# Minibinder variants against the SPOC domain of Msx2-interacting protein

Target, the SPOC domain of mouse Msx2-interacting protein: MVQLLKKYPIVWQGLLALKNDTAAVQLHFVSGNNVLAHRSLPLSEGGPPLRIAQRMRLEASQLEGVARRMTVETDYCLLLALPCGRDQEDVVSQTESLKAAFITYLQAKQAAGIINVPNPGSNQPAYVLQIFPPCEFSESHLSRLAPDLLASISNISPHLMIVIASV

Starting binder: PEFLSFFEFLELIMKDNGITESQLPAEYERRGAKYRQTPAYKRRAAARASQKPSPRGGSLRLDDFTYESINDADDSDQ

Modelled complex:
């Protein structure tokens, strides 16, 4: 388990928000360009939650666009989100929030969550986070790119797959 | 305070309960089930079930993707 942290390091811990719910997550770098994560994600401590305010339907044309972007290693950052917490009981509560409020919603809508991140001082988007629940698309890419990580968690924990790109 | 990583949490569970990795899914589910019985969980679940519709907002095309607003579209899709 600790060896997976060396291969897939945590690059961010913080809160996701969706409607009136939050979940604490840790983001593991899987593949692509990790500079996109450093530029788009706020400081882990003291920052506001990252709010999922939009969604993208998981339709073939949309998914083909995401997959096409992922063919260029410099153009995306792929992350795996797992629950985290301040202590053991908090990890359980955050896990349940991630399942009940985030994963259930996104799966029911057959959609990825969307966070638009502007450049500092601008109202124009600079980065987008496409946040996939467990589904055929996300599990297919994780099986190819991080089979050992996916195998270690698939029977234990909910997860999200996050794709970051410049707009 | 720092967050426990998910893997540190799993190691603590194994140590505290004297169990192996193969027993983790059952123990984690037991803890989840216990949490789902708390008043805090039940209040949050009831609040989610009673959320009212809001007017549908527009779609946005950005970089060849189509995005829908959650706050405006949630109730039209329920």
């Amino acid at each position: 388990m600790v060896q997976l942290l060396k291969k897939y390091p945590i690059v961010w811990q913080g809160l996701l928000a969706l409607k009136n719910d939050t979940a604490a997550v840790q983001l593991h770098f899987v593949s692509g360009n990790n500079v996109l994560a450093h530029r788009s994600l706020p400081l882990s401590e003291g920052g506001p939650p990252l709010r999922i305010a939009q969604r993208m339907r998981l339709e073939a044309s949309q998914l083909e666009g995401v997959a096409r972007r992922m063919t260029v290693e410099t153009d995306y950052c792929l992350l795996l989100a797992l629950p985290c917490g301040r202590d053991q009981e908090d990890v359980v509560s955050q896990t349940e929030s991630l399942k009940a409020a985030f994963i259930t919603y996104l799966q029911a809508k057959q959609a990825a969550g969307i966070i638009n991140v502007p450049n500092p001082g601008s109202n124009q988007p600079a980065y987008v986070l496409q946040i996939f629940p467990p589904c055929e698309f996300s599990e297919s890419h994780l099986s190819r790119l991080a089979p050992d990580l996916l195998a270690s968690i698939s029977n234990i924990s909910p997860h999200l797959m996050i794709v970051i790109a410049s707009v | 305070p720092e967050f426990l990583s998910f893997f540190e949490f799993l190691e603590l569970i194994m140590k505290d309960n004297g169990i192996t990795e193969s027993q983790l899914p059952a123990e984690y589910e037991r803890r989840g089930a216990k949490y789902r019985q708390t008043p805090a969980y039940k209040r949050r679940a009831a609040a989610r079930a009673s959320q009212k519709p809001s007017p549908r907002g527009g779609s946005l095309r950005l970089d060849d993707f189509t995005y829908e607003s959650i706050n405006d579209a949630d109730d039209s899709d329920q």

All structures here, and every gain, loss or tie, are computed estimates rather than measurements.

## Around the target's Asp21 and Arg55

What does Arg48→His/Ile70→Trp do to the starting binder? Its Arg48 pairs with target Asp21 and touches Ala100 and Ala101, while its Ile70 lies among target Leu18, Ile52 and Tyr105, backbone bonded to Ala53.

Prediction: The variant ranks far worse, so the starting binder remains the parent sequence, which only a better variant replaces. Histidine trades the salt bridge for a hydrogen bond, and tryptophan loses the backbone bond. Either loss could contribute.

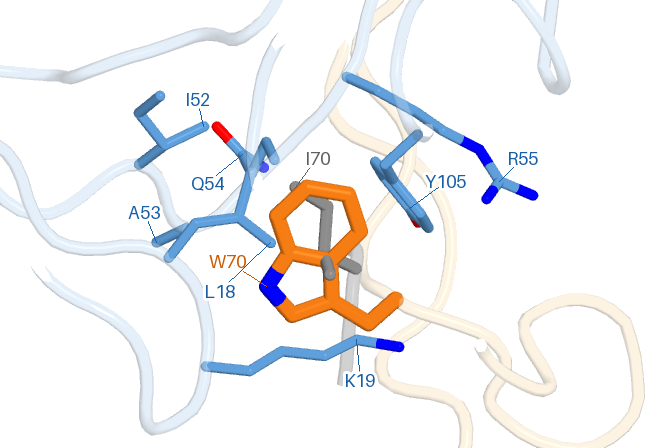
Ile70→Trp beside target Ile52, Ala53 and Tyr105, with the old side chain gray, the new one orange and target residues blue. Only one of the repeated predictions is pictured each time, with dashes for its possible hydrogen bonds; the text goes by what most predictions agree on, which may be fewer bonds.

How does Arg44→Lys/Asp77→Tyr fare? The binder's arginine forms a salt bridge with target Asp21, and its aspartate grazes target Lys109.

Prediction: The ranking hardly moves. Lysine finds no steady partner, while tyrosine rests on target Ala108. The lost bridge may be dispensable, or offset by the new contact.

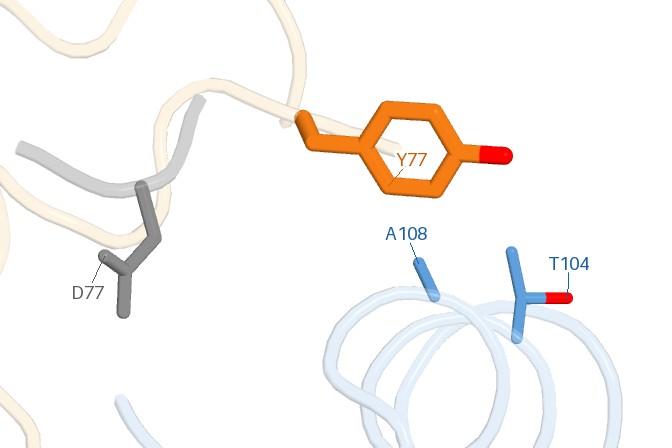
Asp77→Tyr near target Thr104 and Ala108, with the old binder overlaid on the new pose.

What about Phe3→Glu/Ile70→Tyr/Ala73→Asp? Binder Phe3 touches the target's Cys84–Arg86 loop, the isoleucine lines target Ile52–Arg55, and the alanine has no lasting contact.

Prediction: It scores about level with the parent sequence. Aspartate pairs with target Lys19, Arg55 and Lys109, but tyrosine loses the backbone bond to target Ala53, and glutamate approaches the target's like-charged Asp90. These effects may cancel.

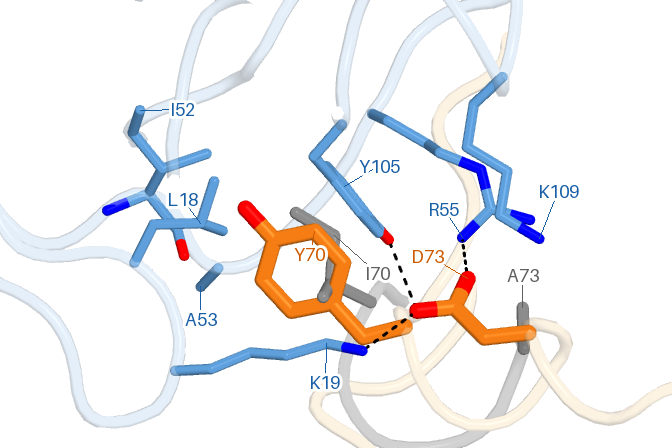
Ile70→Tyr/Ala73→Asp with target Lys19, Arg55, Tyr105 and Lys109.

What follows from Ser69→Pro/Asp72→Ser? The original serine skims target Ala53 and Gln54, and the aspartate has no stable partner.

Prediction: Predicted affinity rises, and this becomes the parent sequence. Neither new residue makes much contact, so the interface offers no clear explanation.

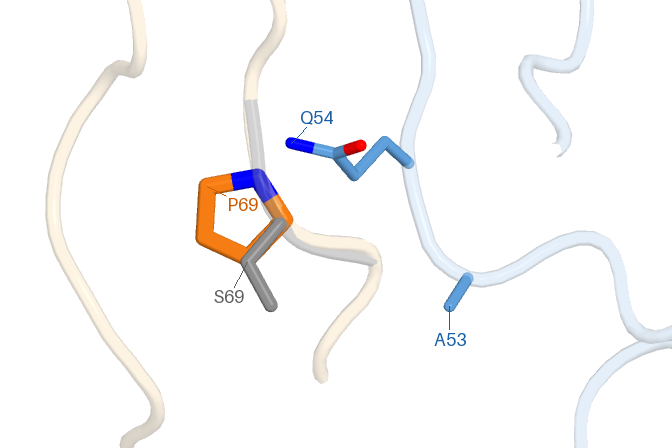
Ser69→Pro beside target Ala53 and Gln54.

How does Pro69→Ser/Asp74→Ser compare? The proline only brushes the target, whereas the aspartate pairs with target Arg55 and bonds through its backbone to Lys109.

Prediction: There is little difference. Binder Ser74 makes neither bond, suggesting that both are expendable. The tie also cautions against crediting proline alone for the previous gain.

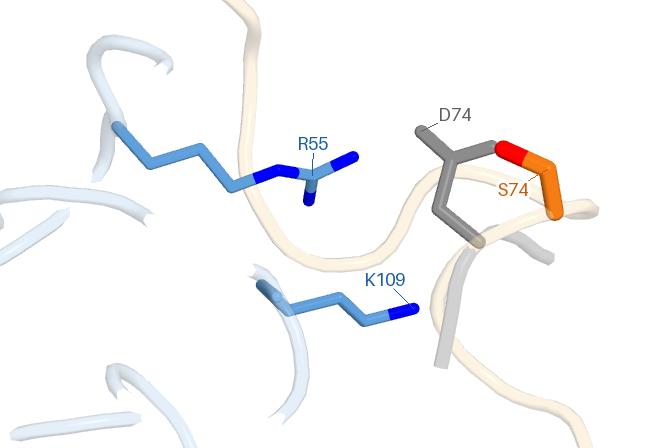
Asp74→Ser near target Arg55 and Lys109.

## The binder's helices and acidic tail

What happens with Phe9→Val/Arg31→Ser/Asp75→Trp? Binder Phe9 and Arg31 both contact target Gln88 and Val92, while binder Asp75 pairs with target Lys19, Arg55 and Lys109.

Prediction: The variant comes out slightly behind. Serine preserves arginine's contacts, valine reaches only target Val91, and tryptophan gives up the salt bridges. Reduced packing or lost charge pairing could explain the dip.

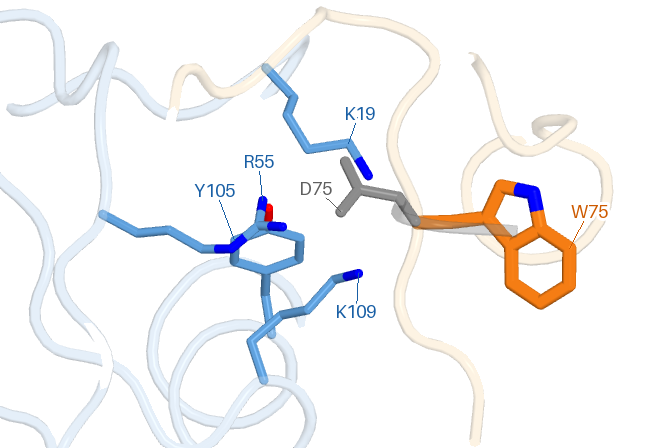
Asp75→Trp with target Lys19, Arg55, Tyr105 and Lys109.

Where does Glu11→Leu/Gly32→Tyr/Asp74→Ala land? The glutamate grazes target Met1, the glycine skims target Val92 and Glu96, and the aspartate pairs with target Arg55.

Prediction: It scores below the parent sequence. Leucine meets target Met1 and tyrosine covers Val92, Thr95 and Glu96, but the salt bridge goes. Binder Arg31 also leaves target Val92, so the added ring may crowd its neighbors.

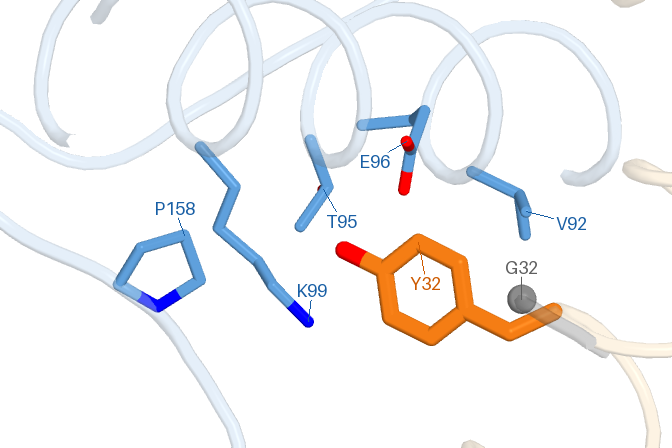
Gly32→Tyr beside target Val92, Thr95 and Glu96.

And Ser5→Leu/Leu12→Ser/Arg48→His? The old serine lies near target Ile10 and Gln26, the leucine touches target Gln88, and the arginine pairs with target Asp21.

Prediction: Predicted affinity falls sharply, although binder Leu5 settles against target Ile10 and Gln26, and binder Ser12 bonds to target Gln88. Histidine again loses the salt bridge, making it the suspect common to two large drops.

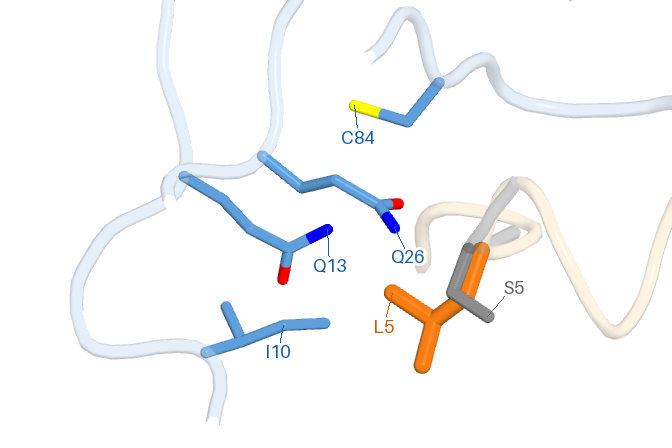
Ser5→Leu among target Ile10, Gln13, Gln26 and Cys84.

What comes of Leu60→Tyr/Asp64→Gly/Asp74→Ala? The first two residues lightly touch target Gln54 and Gln62, respectively, and the third pairs with target Arg55.

Prediction: This variant comes out ahead and becomes the parent sequence. Tyrosine lies against target Gln54 and hydrogen-bonds to Asn116, while glycine and alanine make little contact. A ring with a polar tip plausibly suits these amides, though its effect is not isolated.

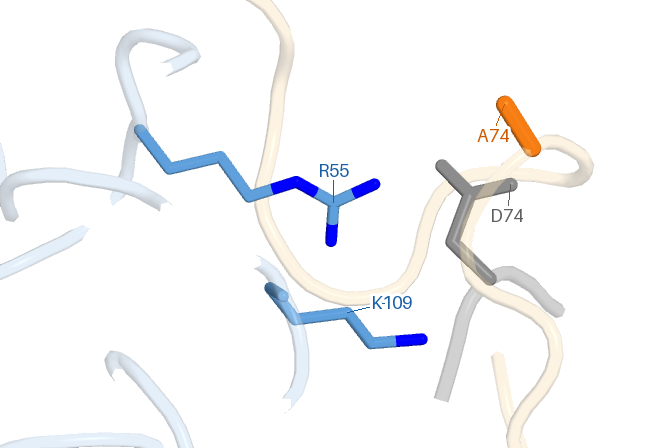
Asp74→Ala near target Arg55 and Lys109.

## The paired strands and helical contacts

How does Tyr35→Asp/Glu68→Tyr/Ile70→Ala rank? Binder Tyr35 covers target Val92, Ser93 and Glu96, the glutamate pairs with target Arg55, and the isoleucine touches target Ile52 and Tyr105.

Prediction: It ranks about the same. Aspartate keeps the helix contacts, and the new tyrosine exchanges the salt bridge for a hydrogen bond to target Arg57. Alanine's backbone adds bonds to target Arg55 and Tyr105, perhaps compensating for lost packing.

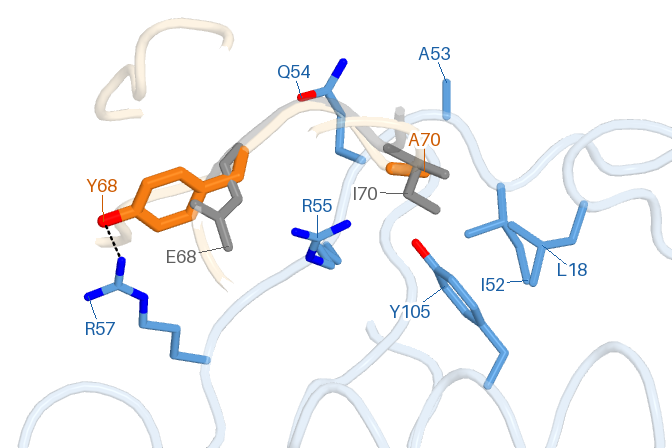
Glu68→Tyr/Ile70→Ala with target Ala53, Arg55, Arg57 and Tyr105.

What is the effect of Phe7→Pro/Phe9→Leu/Phe65→Asp? The rings respectively contact target Leu5 and Leu82, Val91 and Val92, and Met56 and Val66.

Prediction: Predicted affinity holds roughly steady. Proline retains only target Leu5, leucine shifts toward target Cys84, and aspartate still touches target Met56. The contacts do not explain why losing three rings costs so little.

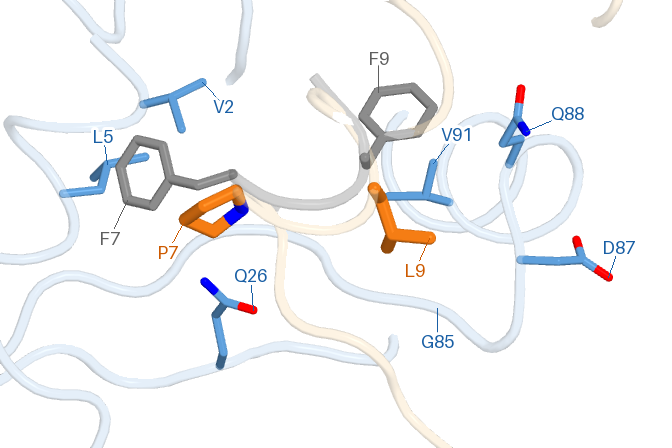
Phe7→Pro/Phe9→Leu near target Leu5, Gly85, Asp87 and Val91.

What about Asp16→Gln/Glu21→Met/Gln51→Glu? These binder residues contact target Gln88, Met1 and Lys19, in that order.

Prediction: The result is a near tie. Glutamine loses a hydrogen bond to target Gln88, and methionine stays on target Met1. The new glutamate bonds to target Asn20 but nears Asp21, where repulsion may offset the benefit.

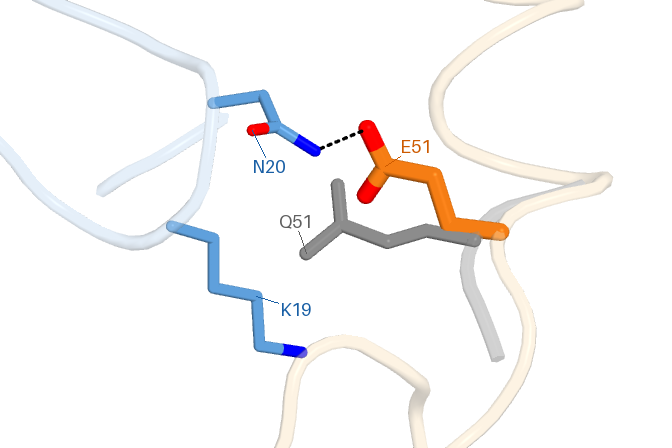
Gln51→Glu beside target Lys19 and Asn20.

How does Phe65→Gln/Ile70→Ala/Ala74→Val fare? The ring touches target Met56 and Val66, the isoleucine lines target Ile52–Arg55, and the original alanine grazes target Arg55.

Prediction: The ranking is essentially unchanged. Glutamine stays on target Met56 and bonds to the Gln62 backbone, while valine adds little. Binder Ala70 again gains backbone bonds, suggesting that bulk is optional there.

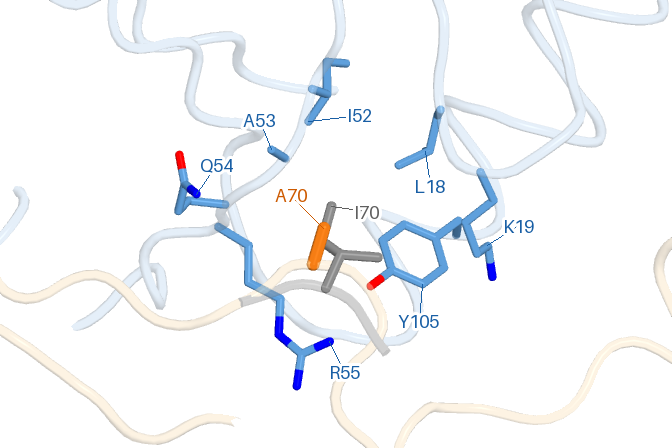
Ile70→Ala with target Ile52, Ala53, Arg55 and Tyr105.

What does Leu12→Thr/Arg31→Thr/Glu68→Trp do? Leucine touches target Gln88, arginine contacts target Gln88 and Val92, and glutamate pairs with target Arg55.

Prediction: The variant ranks worse. Binder Thr12 keeps its contact, but binder Thr31 loses a hydrogen bond and most packing. Tryptophan leans on target Arg57, keeping the backbone bond without the salt bridge. Either polar loss may matter.

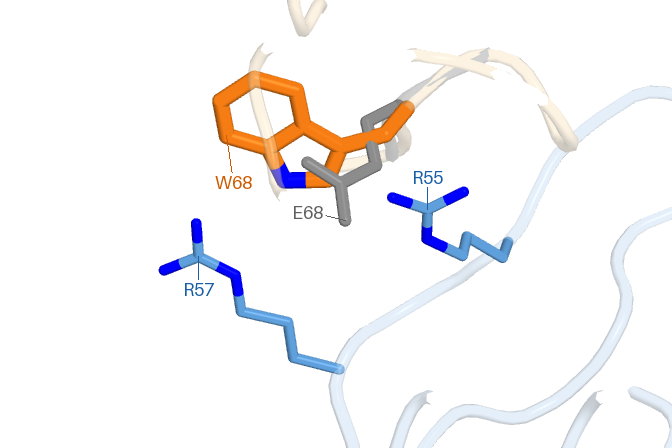
Glu68→Trp beside target Arg55 and Arg57.

Where does Pro1→Gln/Tyr28→Leu/Ile70→Ala land? Proline skims target Gln13, tyrosine bonds to target Thr95 and touches Ile156, and isoleucine rests along target Ile52–Arg55.

Prediction: It scores above the parent sequence and replaces it. Glutamine makes little contact, leucine touches only target Ile156, and alanine adds its backbone bonds. Since Ile70→Ala also appears in two ties, the gain may depend on the combination.

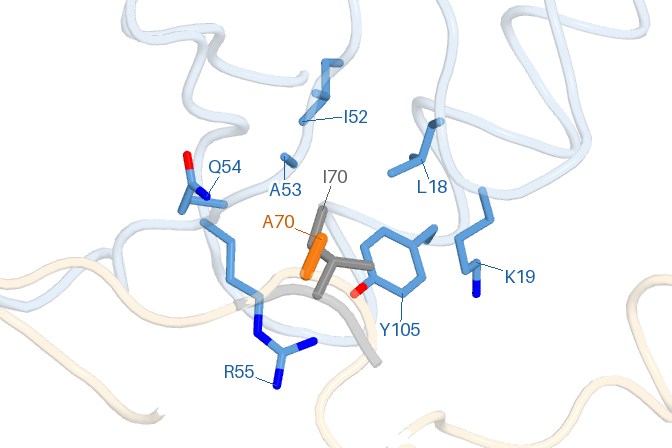
Ile70→Ala among target Ala53, Gln54, Arg55 and Tyr105.

## The target's nonpolar patches

What happens with Leu4→Lys/Leu24→Trp/Ala70→Met? The first leucine touches target Asp87 and Gln88, the second touches target Ile156, and alanine shares a backbone bond with target Ala53.

Prediction: This variant comes out far behind. Lysine loses leucine's packing, and tryptophan bonds to the backbone of target Ile156 as binder Leu28 leaves that residue. Methionine reaches target Leu18 and Ile52 but loses the Ala53 bond. Larger side chains may disturb the fit.

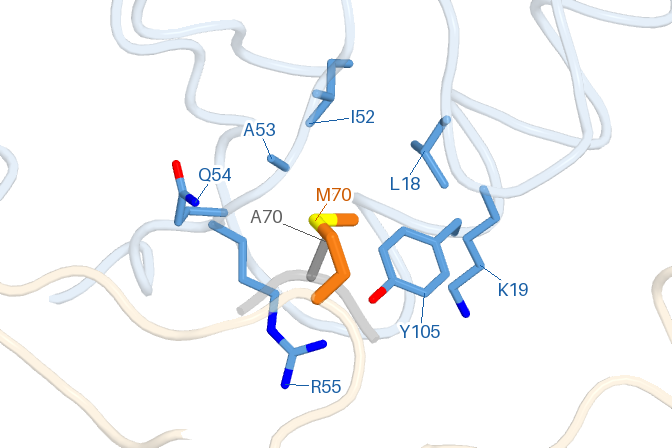
Ala70→Met with target Leu18, Ile52, Ala53 and Tyr105.

How does Phe7→Trp/Arg48→Lys/Asp63→Trp compare? Phenylalanine sits among target Met1, Leu5, His28 and Leu82, while arginine and aspartate pair with target Asp21 and Arg69, respectively.

Prediction: Predicted affinity falls steeply. Binder Trp7 loses target Met1 and His28, and binder Trp63 swaps a salt bridge for packing. Lysine keeps its bridge but misses target Ala100 and Ala101, hinting that charge alone may not replace arginine.

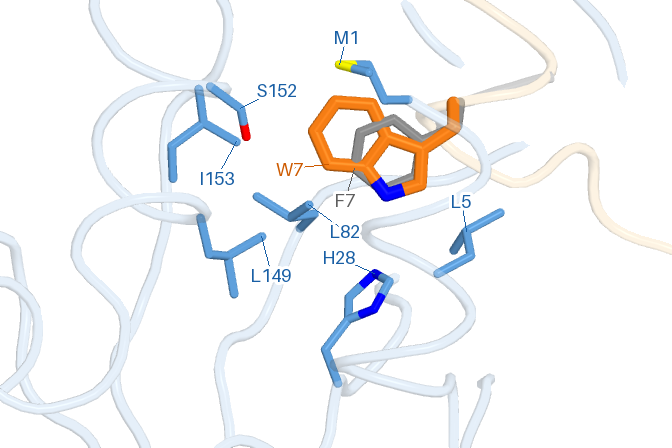
Phe7→Trp among target Met1, Leu5, His28, Leu82 and Ile153.

What comes of Gln1→Trp/Leu10→Tyr/Tyr67→Met? Glutamine grazes target Glu45, leucine touches target Ile156, and binder Tyr67 covers target Met56, Ile114 and Val128 while bonding to Gln130.

Prediction: It scores far below the parent sequence. Tryptophan reaches target Leu15 and Ser44, the new tyrosine bonds to the backbone of target Ile156, and methionine retains only target Ile114. Any of the three could be responsible.

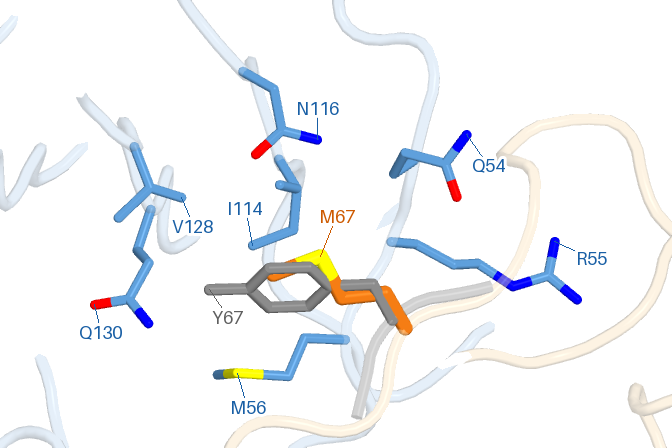
Tyr67→Met with target Met56, Ile114, Val128 and Gln130.

And Phe9→Tyr/Tyr67→Met? Phenylalanine lies on target Gln88, Val91 and Val92, while binder Tyr67 occupies the patch around target Ile114.

Prediction: The variant roughly matches the parent sequence. Binder Tyr9 keeps target Gln88 and Val91, and methionine again touches only target Ile114. The preceding drop therefore probably involves Gln1→Trp or Leu10→Tyr.

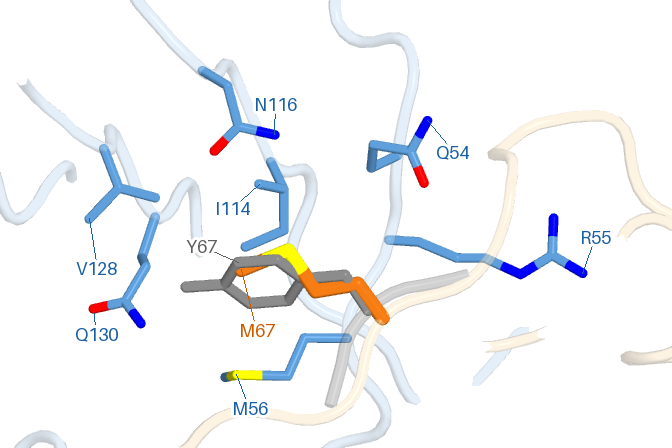
Tyr67→Met beside target Met56, Ile114, Val128 and Gln130.

## The whole interface

The best design carries Pro1→Gln/Tyr28→Leu/Leu60→Tyr/Asp64→Gly/Ser69→Pro/Ile70→Ala/Asp72→Ser/Asp74→Ala. It ranks far better than the start, with a confidently predicted interface.

Its sequence: QEFLSFFEFLELIMKDNGITESQLPAELERRGAKYRQTPAYKRRAAARASQKPSPRGGSYRLDGFTYEPANSAADSDQ

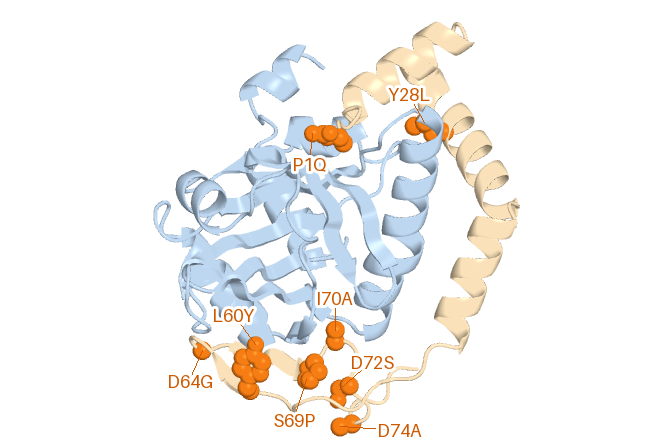
The final complex, with the target pale blue, the binder pale orange and side chains that differ from the start as orange spheres.

What does this target want from a binder? Because changes come in groups, individual preferences are inferences. The predictions most consistently favor arginine at binder position 48, pairing with target Asp21 and reaching Ala101. They also favor backbone pairing from binder positions 68 and 70 to target Arg55 and Ala53, with alanine sufficient at 70, and tyrosine at binder position 60 beside target Asn116.

Along the binder's helices, the favored design places phenylalanines 6 and 7 against target Leu82, leucines 10, 24 and 28 around target Ile156, and arginine 31 across target Gln88 and Val92. Binder positions 9, 65 and 74 appear more permissive.

The predictions argue against histidine or lysine at binder position 48, and suggest caution with extra bulk at 1, 7, 10, 24, 32 and 70, where new contacts do not reliably raise predicted affinity.